The target was Endopeptidase La from a Gammaproteobacteria bacterium, possibly a single domain of it.

Target sequence: MKAIQKELGEMEDGSNELDELQQKIEEVGMSKEAREKADAELKKLRMMSPMSAEATVVRNYIDWLVQVPWKKRSVYRKTYVKQKKYWKQITMAL

Starting binder: SNPTKEEVEAIVAEVKKEGGGLSKSEINSIILSILEKAYLSQKEVYQKAVEERGEIPDEELDKAVKRATEYLDAITAILKAVDEDDD

Co-folded model of the target and the binder:
């Protein structure tokens, strides 16, 4: 029995997957509210059976969140637009 | 508008309509299919906004995240109800 479980190795692979999801959550630049929700759902996911339907649903949710183009949101773009307006004003003054 | 509540109720109704006599595995597959369709449609909306405007308004992302969260909570509740054997 234990030799069969070791040969499958599925439970250890599930733990590595969750660490990769956590790293993605940190890298994509989520808003504060989204980051807090993703962290909460990942915490739930760590306590679930890896093959349960609930774990699959939560995993799909987090995967969707990390695929959102957070760095294209207007908050990131506002700083860039302000720099363009400043540059335009300087050019017009000449 | 309050599209998330109505969308959740539609998902629940679809599962119950097709869930009569279905196994947990079959119900799970139906739920995942609904989730994928719902998330893909939201992804298409903000991909189009990025292509046309170069950005997505913060409010639109917040709404999309709230909607996705509500789908998650609803599907989780459906799965628990199925496990508890409503019949």
């Amino acid at each position: 029995m234990k030799a069969i479980q070791k040969e499958l190795g599925e439970m250890e692979d599930g733990s590595n997957e969750l660490d990769e999801l956590q790293q993605k959550i940190e890298e994509v630049g989520m808003s504060k509210e989204a980051r807090e929700k993703a962290d909460a759902e990942l915490k739930k996911l760590r306590m679930m059976s890896p093959m349960s339907a609930e774990a699959t649903v939560v995993r799909n949710y987090i995967d969707w969140l990390v695929q959102v183009p957070w760095k294209k949101r207007s908050v990131y773009r506002k700083t860039y637009v302000k720099q363009k307006k400043y540059w335009k004003q300087i050019t017009m003054a000449l | 508008s309050n599209p998330t509540k109505e969308e959740v109720e539609a998902i629940v109704a679809e599962v119950k309509k097709e869930g009569g006599g279905l196994s947990k595995s079959e119900i799970n597959s139906i739920i995942l299919s609904i989730l994928e369709k719902a998330y893909l449609s939201q992804k298409e909306v903000y991909q189009k906004a990025v292509e046309e405007r170069g950005e997505i308004p913060d409010e639109e992302l917040d709404k999309a995240v709230k909607r996705a969260t509500e789908y998650l909570d609803a599907i989780t509740a459906i799965l628990k109800a199925v496990d508890e054997d409503d019949d």

All structures and changes in binding described here were predicted by computation, not measured.

The first step changed the binder's Tyr39 to Asp, Gly54 to Tyr and Asp58 to Glu. Tyr39, in helix 2, had rested against target Tyr61 and Trp64, the loop residue Gly54 had grazed target Lys72 and Arg77, and Asp58, in helix 3, had met target Val75. The variant was predicted to be a far weaker binder than the starting design, which remained the baseline. No reliable binding pose emerged. A charge beside two aromatic rings may have been costly, though the mutations were not tested separately.

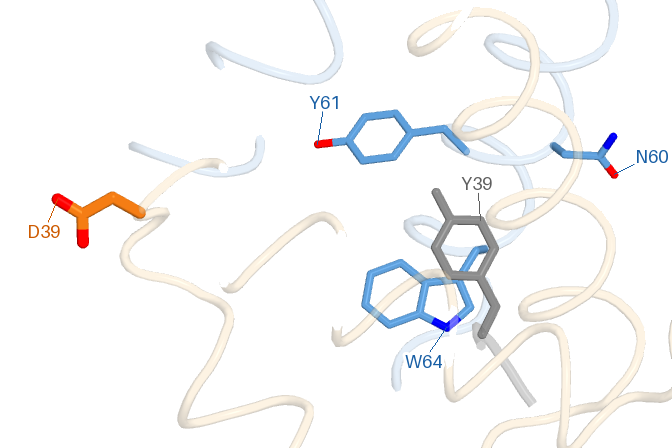
Tyr39 to Asp, overlaid on the earlier pose, with the old side chain gray, the new one orange, and target Asn60, Tyr61 and Trp64 blue. Each close-up shows one of several predicted models, with close polar atoms joined by dashes; the discussion ignores those that don't recur across predictions.

Next came Ile56 to Trp in the binder's loop and Leu61 to Gln in helix 3. Ile56 had touched target Pro69 and formed backbone hydrogen bonds with target Lys72 and Ser74, while Leu61 had nestled among target Val68, Trp70 and Arg73. In the model, this variant seemed to bind less strongly than the baseline. Its placement was uncertain, but a bulky indole could have disturbed the backbone pairing, and a polar amide may have suited the largely hydrophobic patch poorly.

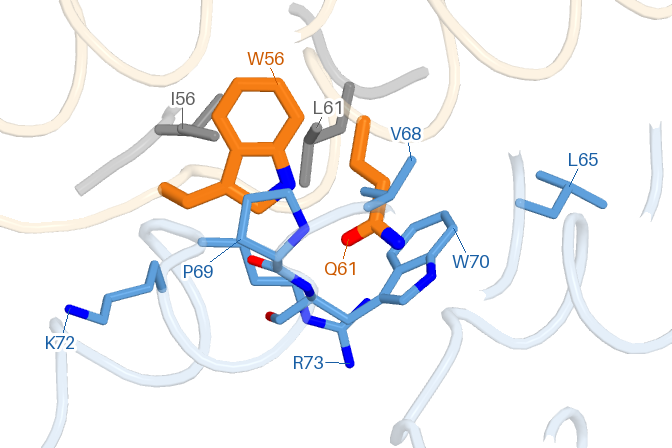
Ile56 to Trp and Leu61 to Gln, overlaid on the earlier pose beside target Leu65, Val68, Pro69, Trp70, Lys72 and Arg73.

The third step paired Lys43 to Ala in helix 2 with Gly54 to Gln. Both binder residues had been peripheral, Lys43 just reaching target Gln67 and Gly54 skimming target Lys72 and Arg77. The mutations severely compromised predicted affinity. The model settled on no pose, and such faint contacts did not explain the loss. Possibly the loop needed a backbone conformation that glycine adopts more easily than other residues.

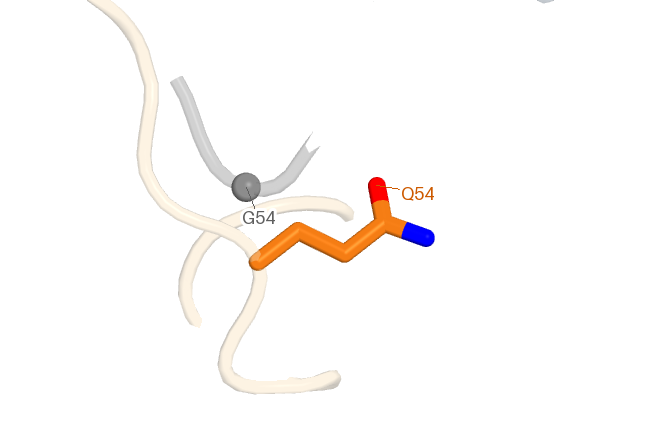
Gly54 to Gln, with no target residue near enough to be drawn.

The fourth step changed the binder's Val50 to Tyr, Val65 to Leu and Leu72 to Ile. Val50, in helix 2, had leaned on target Lys72. In helix 3, Val65 had contacted target Leu65 and Trp70, and Leu72 had covered target Glu41, Val57, Val58 and Tyr61. The computed consequence was greatly weakened binding. No dependable complex was available to inspect. Since the replacements were largely hydrophobic too, size or branching was a likelier problem than polarity.

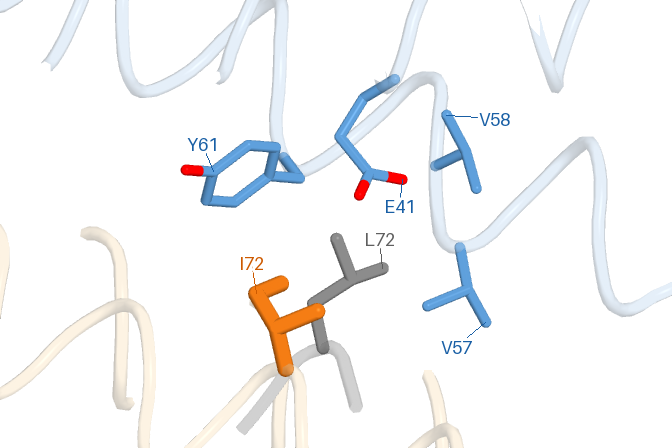
Leu72 to Ile, overlaid on the earlier pose beside target Glu41, Val57, Val58 and Tyr61.

Lys43 to Pro and Thr69 to Lys followed. The binder's Lys43 had brushed target Gln67, and its Thr69, in helix 3, had lain against target Lys37 while hydrogen-bonding to target Tyr61. With these mutations, the binder was expected to rank far below the baseline. It could not be placed with confidence. Proline may have distorted helix 2, and the new lysine would have traded a hydrogen-bonding hydroxyl for a positive charge next to target Lys37.

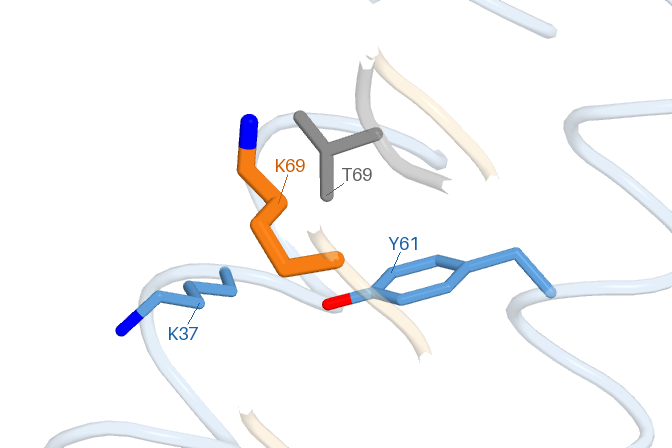
Thr69 to Lys, with target Lys37 and Tyr61.

The sixth step combined Gly54 to Tyr, Leu61 to Phe and Ala64 to Asn in the binder. Leu61 had sat against target Val68, Trp70 and Arg73, whereas Gly54 had only skirted target Lys72 and Arg77, and Ala64, in helix 3, had scarcely reached target Trp64. In silico, affinity declined steeply relative to the baseline, and no clear pose was found. The phenyl ring may have been too large for the site, although loss of Gly54 was again a possible cause.

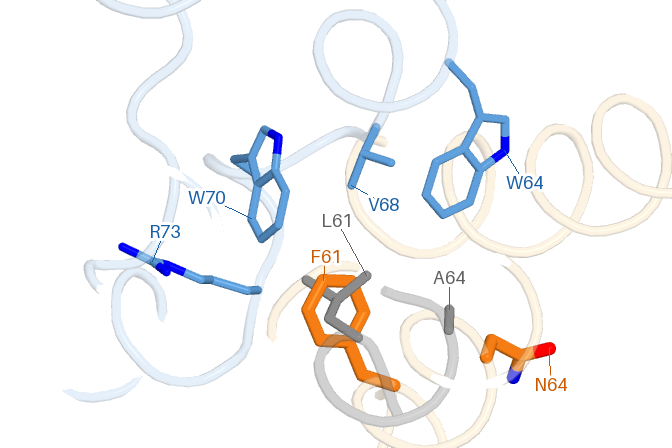
Leu61 to Phe and Ala64 to Asn, overlaid on the earlier pose beside target Trp64, Val68, Trp70 and Arg73.

The seventh step changed the binder's Tyr46 to Leu in helix 2 and Pro57 to Ser in the loop. Tyr46 had spanned target Trp64, Val68 and Pro69, and Pro57 had lightly touched target Ser74. This variant was a stronger predicted binder and became the baseline. The pose shifted, with Leu46 resting on target Val68 and Ser57 still only grazing target Ser74. A smaller side chain or a more flexible loop may have let the binder settle better, but the contacts alone did not account for the gain.

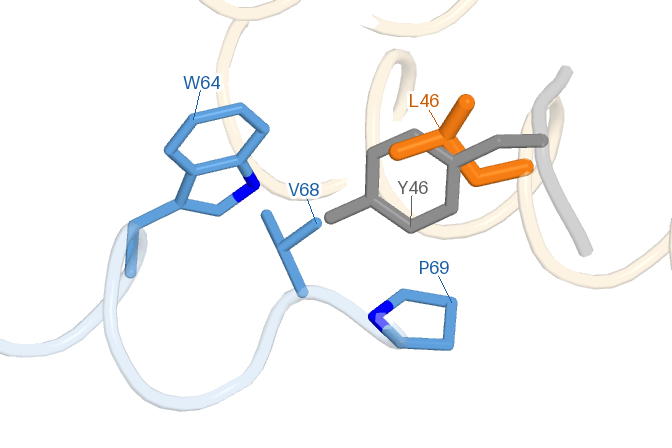
Tyr46 to Leu, with target Trp64, Val68 and Pro69.

On that background came Leu35 to Glu and Val65 to Met. The binder's Leu35, in helix 2, had contacted target Val57, and its Val65 had met target Leu65 and Trp70. The modelled variant appeared to bind much less strongly than the baseline. In a shifted pose, Glu35 kept its contact and hydrogen-bonded to target Asn60, while Met65 additionally reached target Ala34 and Trp64. The added contacts may have been outweighed by a carboxylate against a hydrophobic valine, or by crowding from the longer methionine.

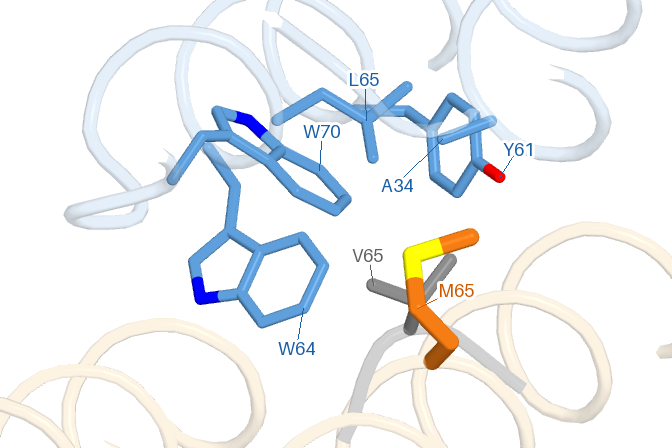
Val65 to Met, with target Ala34, Tyr61, Trp64, Leu65 and Trp70.

The ninth step changed the binder's Leu32 to Ile in helix 2 and Ala77 to Asn in helix 3. Leu32 had made glancing contact with target Thr56 and Asn60, and Ala77 had no consistent partner. The mutations boosted predicted affinity, and both were carried forward. Ile32 only brushed target Val57, and Asn77 still had no steady contact. However, the pose moved: binder Glu36 gained a hydrogen bond to target Asn60, and binder Leu40 engaged target Trp64 as binder Gln42 left it. The benefit was therefore probably indirect, through a reseating of helix 2.

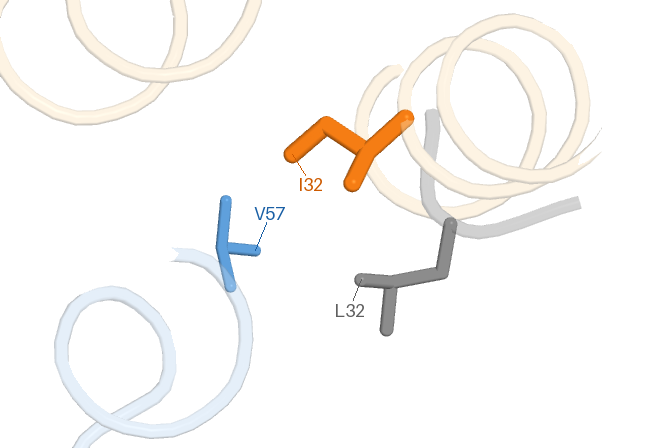
Leu32 to Ile beside target Val57, with the old binder overlaid on the new pose.

The tenth step made two mutations in binder helix 3, Leu61 to Ile and Ala68 to Phe. Leu61 had fitted against target Val68, Trp70 and Arg73, and Ala68 against target Tyr61 and Trp64. The predicted result was sharply weakened binding, with no trustworthy pose. A phenyl ring probably lacked room where a methyl group already met two aromatic residues, though altered branching at position 61 could also have mattered.

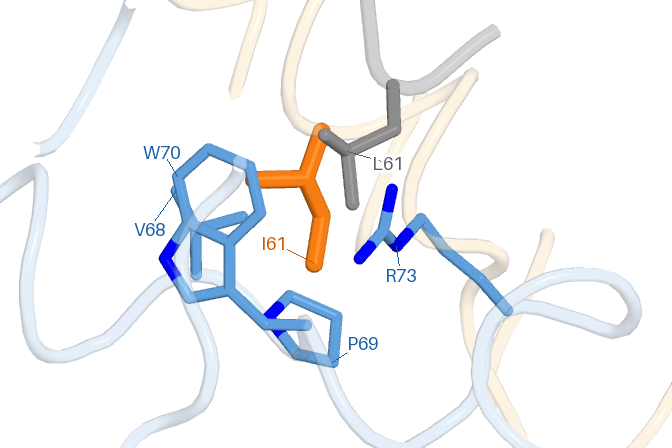
Leu61 to Ile, overlaid on the earlier pose beside target Val68, Pro69, Trp70 and Arg73.

Tyr39 to Gly and Leu72 to Asp were tried next. The binder's Tyr39 had packed against and hydrogen-bonded with target Tyr61 and Trp64, and its Leu72 had touched target Glu41, Val58 and Tyr61. The prediction put this binder far below the baseline. It adopted a different pose, in which Gly39 had no lasting contact and Asp72 just reached target Tyr80. Stripping hydrophobic bulk from both helices, while bringing an acid toward target Glu41, plausibly made the original site unfavorable.

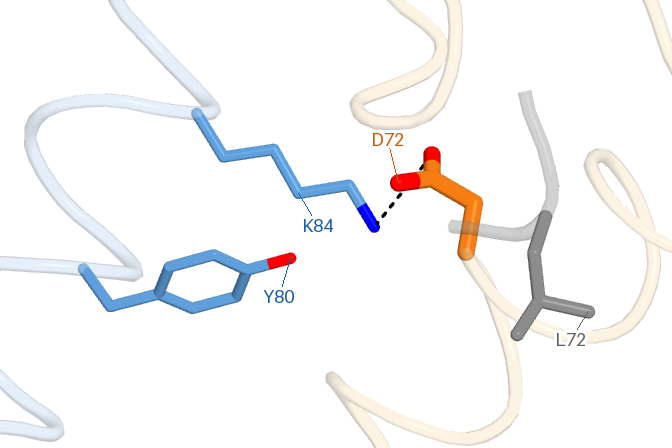
Leu72 to Asp near target Tyr80 and Lys84, with the old binder overlaid on the new pose.

The twelfth step changed the binder's Leu46 to Ile and Asp58 to Leu. In the baseline, Leu46 lay on target Val68 and Pro69, and Asp58 on target Val75. Computed affinity fell a long way. The binder docked differently, with Ile46 against target Ala53, Val57, Trp87 and Ile90, and Leu58 without a stable partner. Aspartate often stabilizes the start of a helix, so its loss may have unsettled helix 3, but neither mutation could be singled out.

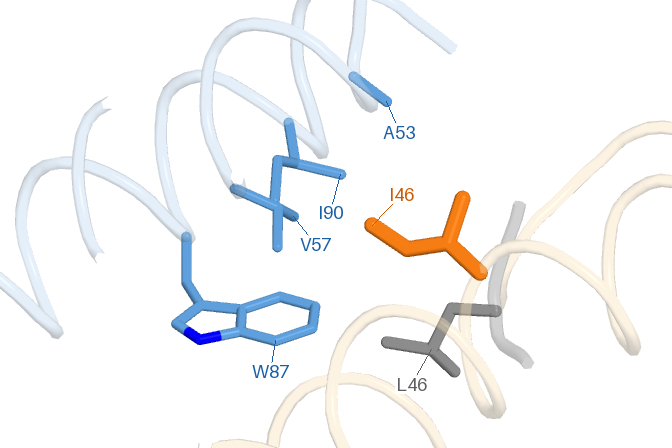
Leu46 to Ile among target Ala53, Val57, Trp87 and Ile90, with the old binder overlaid on the new pose.

The thirteenth step altered binder helix 3 with Thr69 to Leu, Leu72 to Phe and Leu79 to Pro. Thr69 had touched target Lys37 and hydrogen-bonded to target Tyr61, Leu72 had met target Glu41, Val58 and Tyr61, and Leu79 had covered target Ala53 and Glu54. The variant was modelled as a weaker binder than the baseline. Phe72 added target Val57 to its neighbors, but Leu69 lacked the hydrogen bond and Pro79 made no steady contact. Binder Asp73 also lost a salt bridge to target Lys37, and binder Leu40 left target Trp64. These losses, perhaps with helix strain from proline, likely outweighed the new packing.

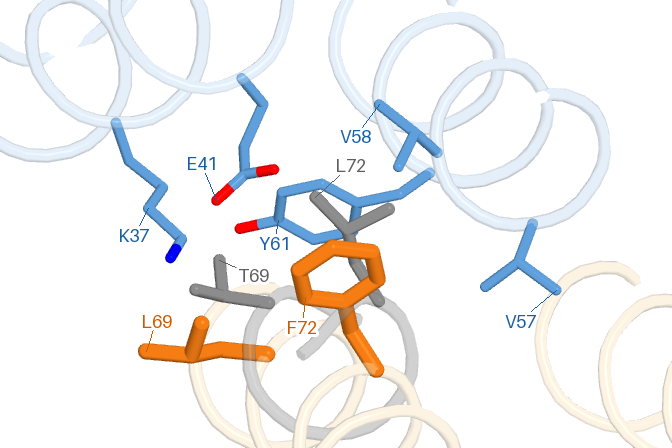
Leu72 to Phe and Thr69 to Leu beside target Lys37, Glu41, Val57, Val58 and Tyr61, with the old binder overlaid on the new pose.

Then came Tyr39 to Phe, Lys43 to Gln and Asp58 to Glu. The binder's Tyr39 had lain against target Tyr61 and Trp64, hydrogen-bonding to the backbone of the former. Its Lys43 by now touched target Trp64 and hydrogen-bonded to target Gln67, and its Asp58 met target Val75. By prediction, the variant seemed to bind less tightly than the baseline. Phe39 kept the aromatic packing and Glu58 gained a salt bridge to target Arg73, but the hydrogen bonds from binder positions 36, 39, 40 and 43 disappeared. The new ion pair apparently did not make up for them.

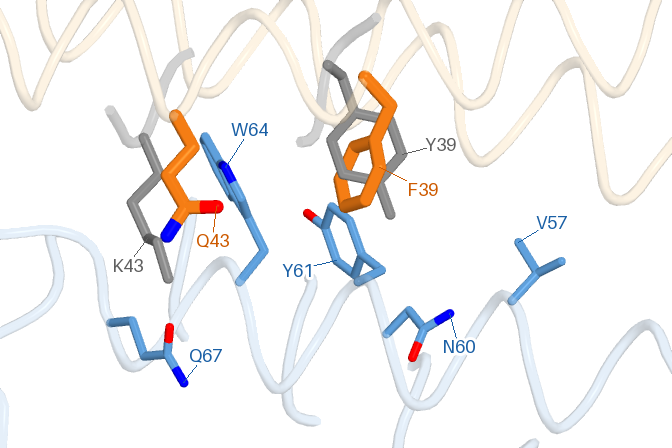
Tyr39 to Phe and Lys43 to Gln, with target Val57, Asn60, Tyr61, Trp64 and Gln67.

The fifteenth step changed the binder's Tyr39 to His and Leu72 to Asp. Both had contacted target Tyr61, with Tyr39 also on target Trp64 and Leu72 on target Glu41 and Val58. The pair badly compromised computed affinity and left no convincing pose. Both variants carrying Asp72 had now fared very poorly, suggesting that an acid was unwelcome there, although each had also lost Tyr39.

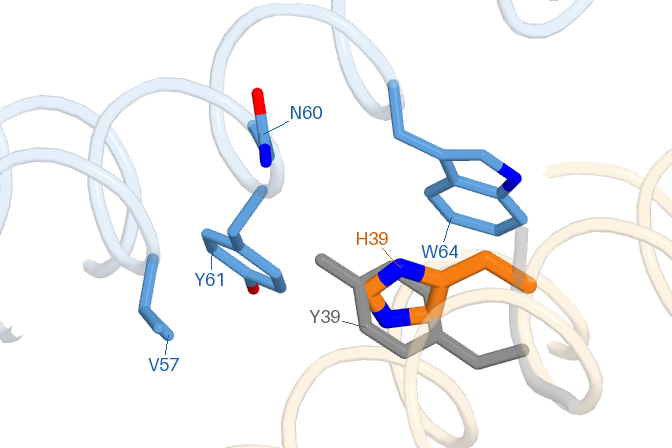
Tyr39 to His, overlaid on the earlier pose beside target Val57, Asn60, Tyr61 and Trp64.

The sixteenth step altered binder helix 2 with Glu36 to Arg, Tyr39 to Leu and Leu46 to Val. Glu36 had hydrogen-bonded to target Asn60, Tyr39 had engaged target Tyr61 and Trp64, and Leu46 had rested on target Val68 and Pro69. The predicted consequence was strengthened binding, and all three mutations entered the baseline. Arg36 kept the bond to target Asn60, Leu39 lay against target Asn60 and Trp64 and retained the backbone hydrogen bond to the latter, and Val46 touched target Pro69. Binder Leu40 left target Trp64, but binder Asn28 and Ile32 closed onto target Ala53, with Ile32 also reaching target Thr56. Smaller hydrophobic side chains may have let the early part of helix 2 approach the target, though no mutation was isolated.

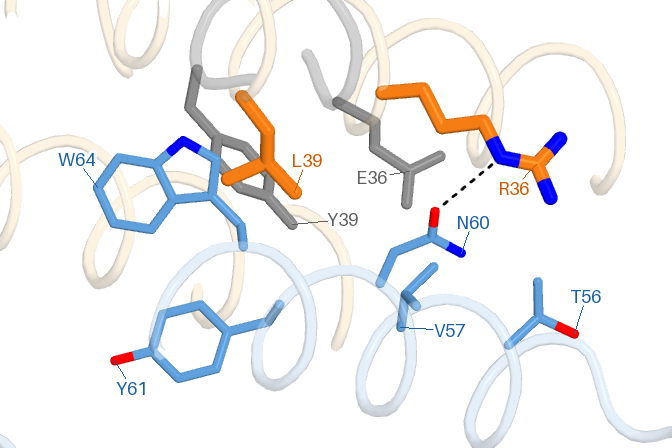
Tyr39 to Leu and Glu36 to Arg, with target Thr56, Val57, Asn60, Tyr61 and Trp64.

The seventeenth step changed Ala68 to Arg and Ile75 to Tyr in binder helix 3. Ala68 had sat against target Trp64, and Ile75 against target Val57. With this pair, expected binding ranked far below the baseline. Arg68 contacted target Tyr61 and Trp64, and Tyr75 stayed on target Val57, but binder Asn28 and Ile32 lost their hold on the patch around target Ala53 and Thr56. The larger side chains may have propped helix 2 away from the surface.

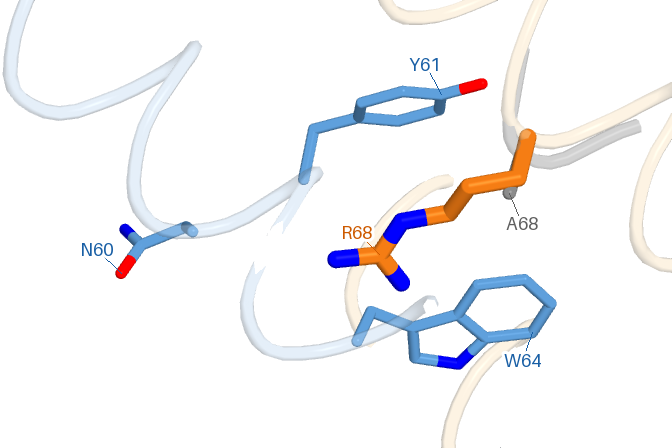
Ala68 to Arg, with target Asn60, Tyr61 and Trp64.

The best design came from the sixteenth step and was predicted to bind far better than the start, with a confidently modelled interface. It carried Leu32 to Ile, Glu36 to Arg, Tyr39 to Leu, Tyr46 to Val, Pro57 to Ser and Ala77 to Asn.

Final binder: SNPTKEEVEAIVAEVKKEGGGLSKSEINSIIISILRKALLSQKEVVQKAVEERGEISDEELDKAVKRATEYLDAITNILKAVDEDDD

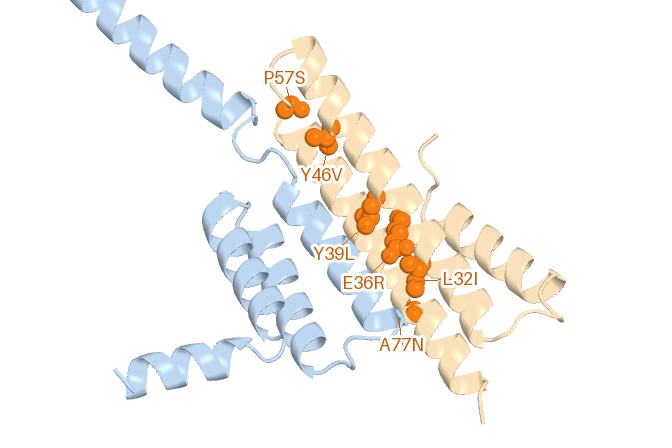
The whole final complex, with the target pale blue, the binder pale orange and the side chains that differ from the start as orange spheres.

Overall, the predictions favored compact aliphatic side chains along the target's hydrophobic stripe of Val57, Tyr61, Trp64, Val68, Pro69 and Trp70. Binder helix 2 supplied Ile32, Leu35, Leu39 and Val46, and helix 3 supplied Leu61, Val65, Ala68, Leu72, Ile75 and Leu79. Around them, the favored binder offered hydrogen bonds from Arg36 to target Asn60, Lys43 to target Gln67 and Thr69 to target Tyr61, plus a salt bridge from Asp73 to target Lys37. Its loop kept Gly54 and paired the Ile56 backbone with target Lys72 and Ser74.

The predictions disfavored binders with acids at positions 35, 39 or 72, extra bulk at 65 or 68, proline within the contacting helices, or replacements of Gly54, Asp58, Leu61 or Thr69. Because every step combined mutations, these preferences remained inferences, but they pointed toward a close fit of both helices rather than larger side chains.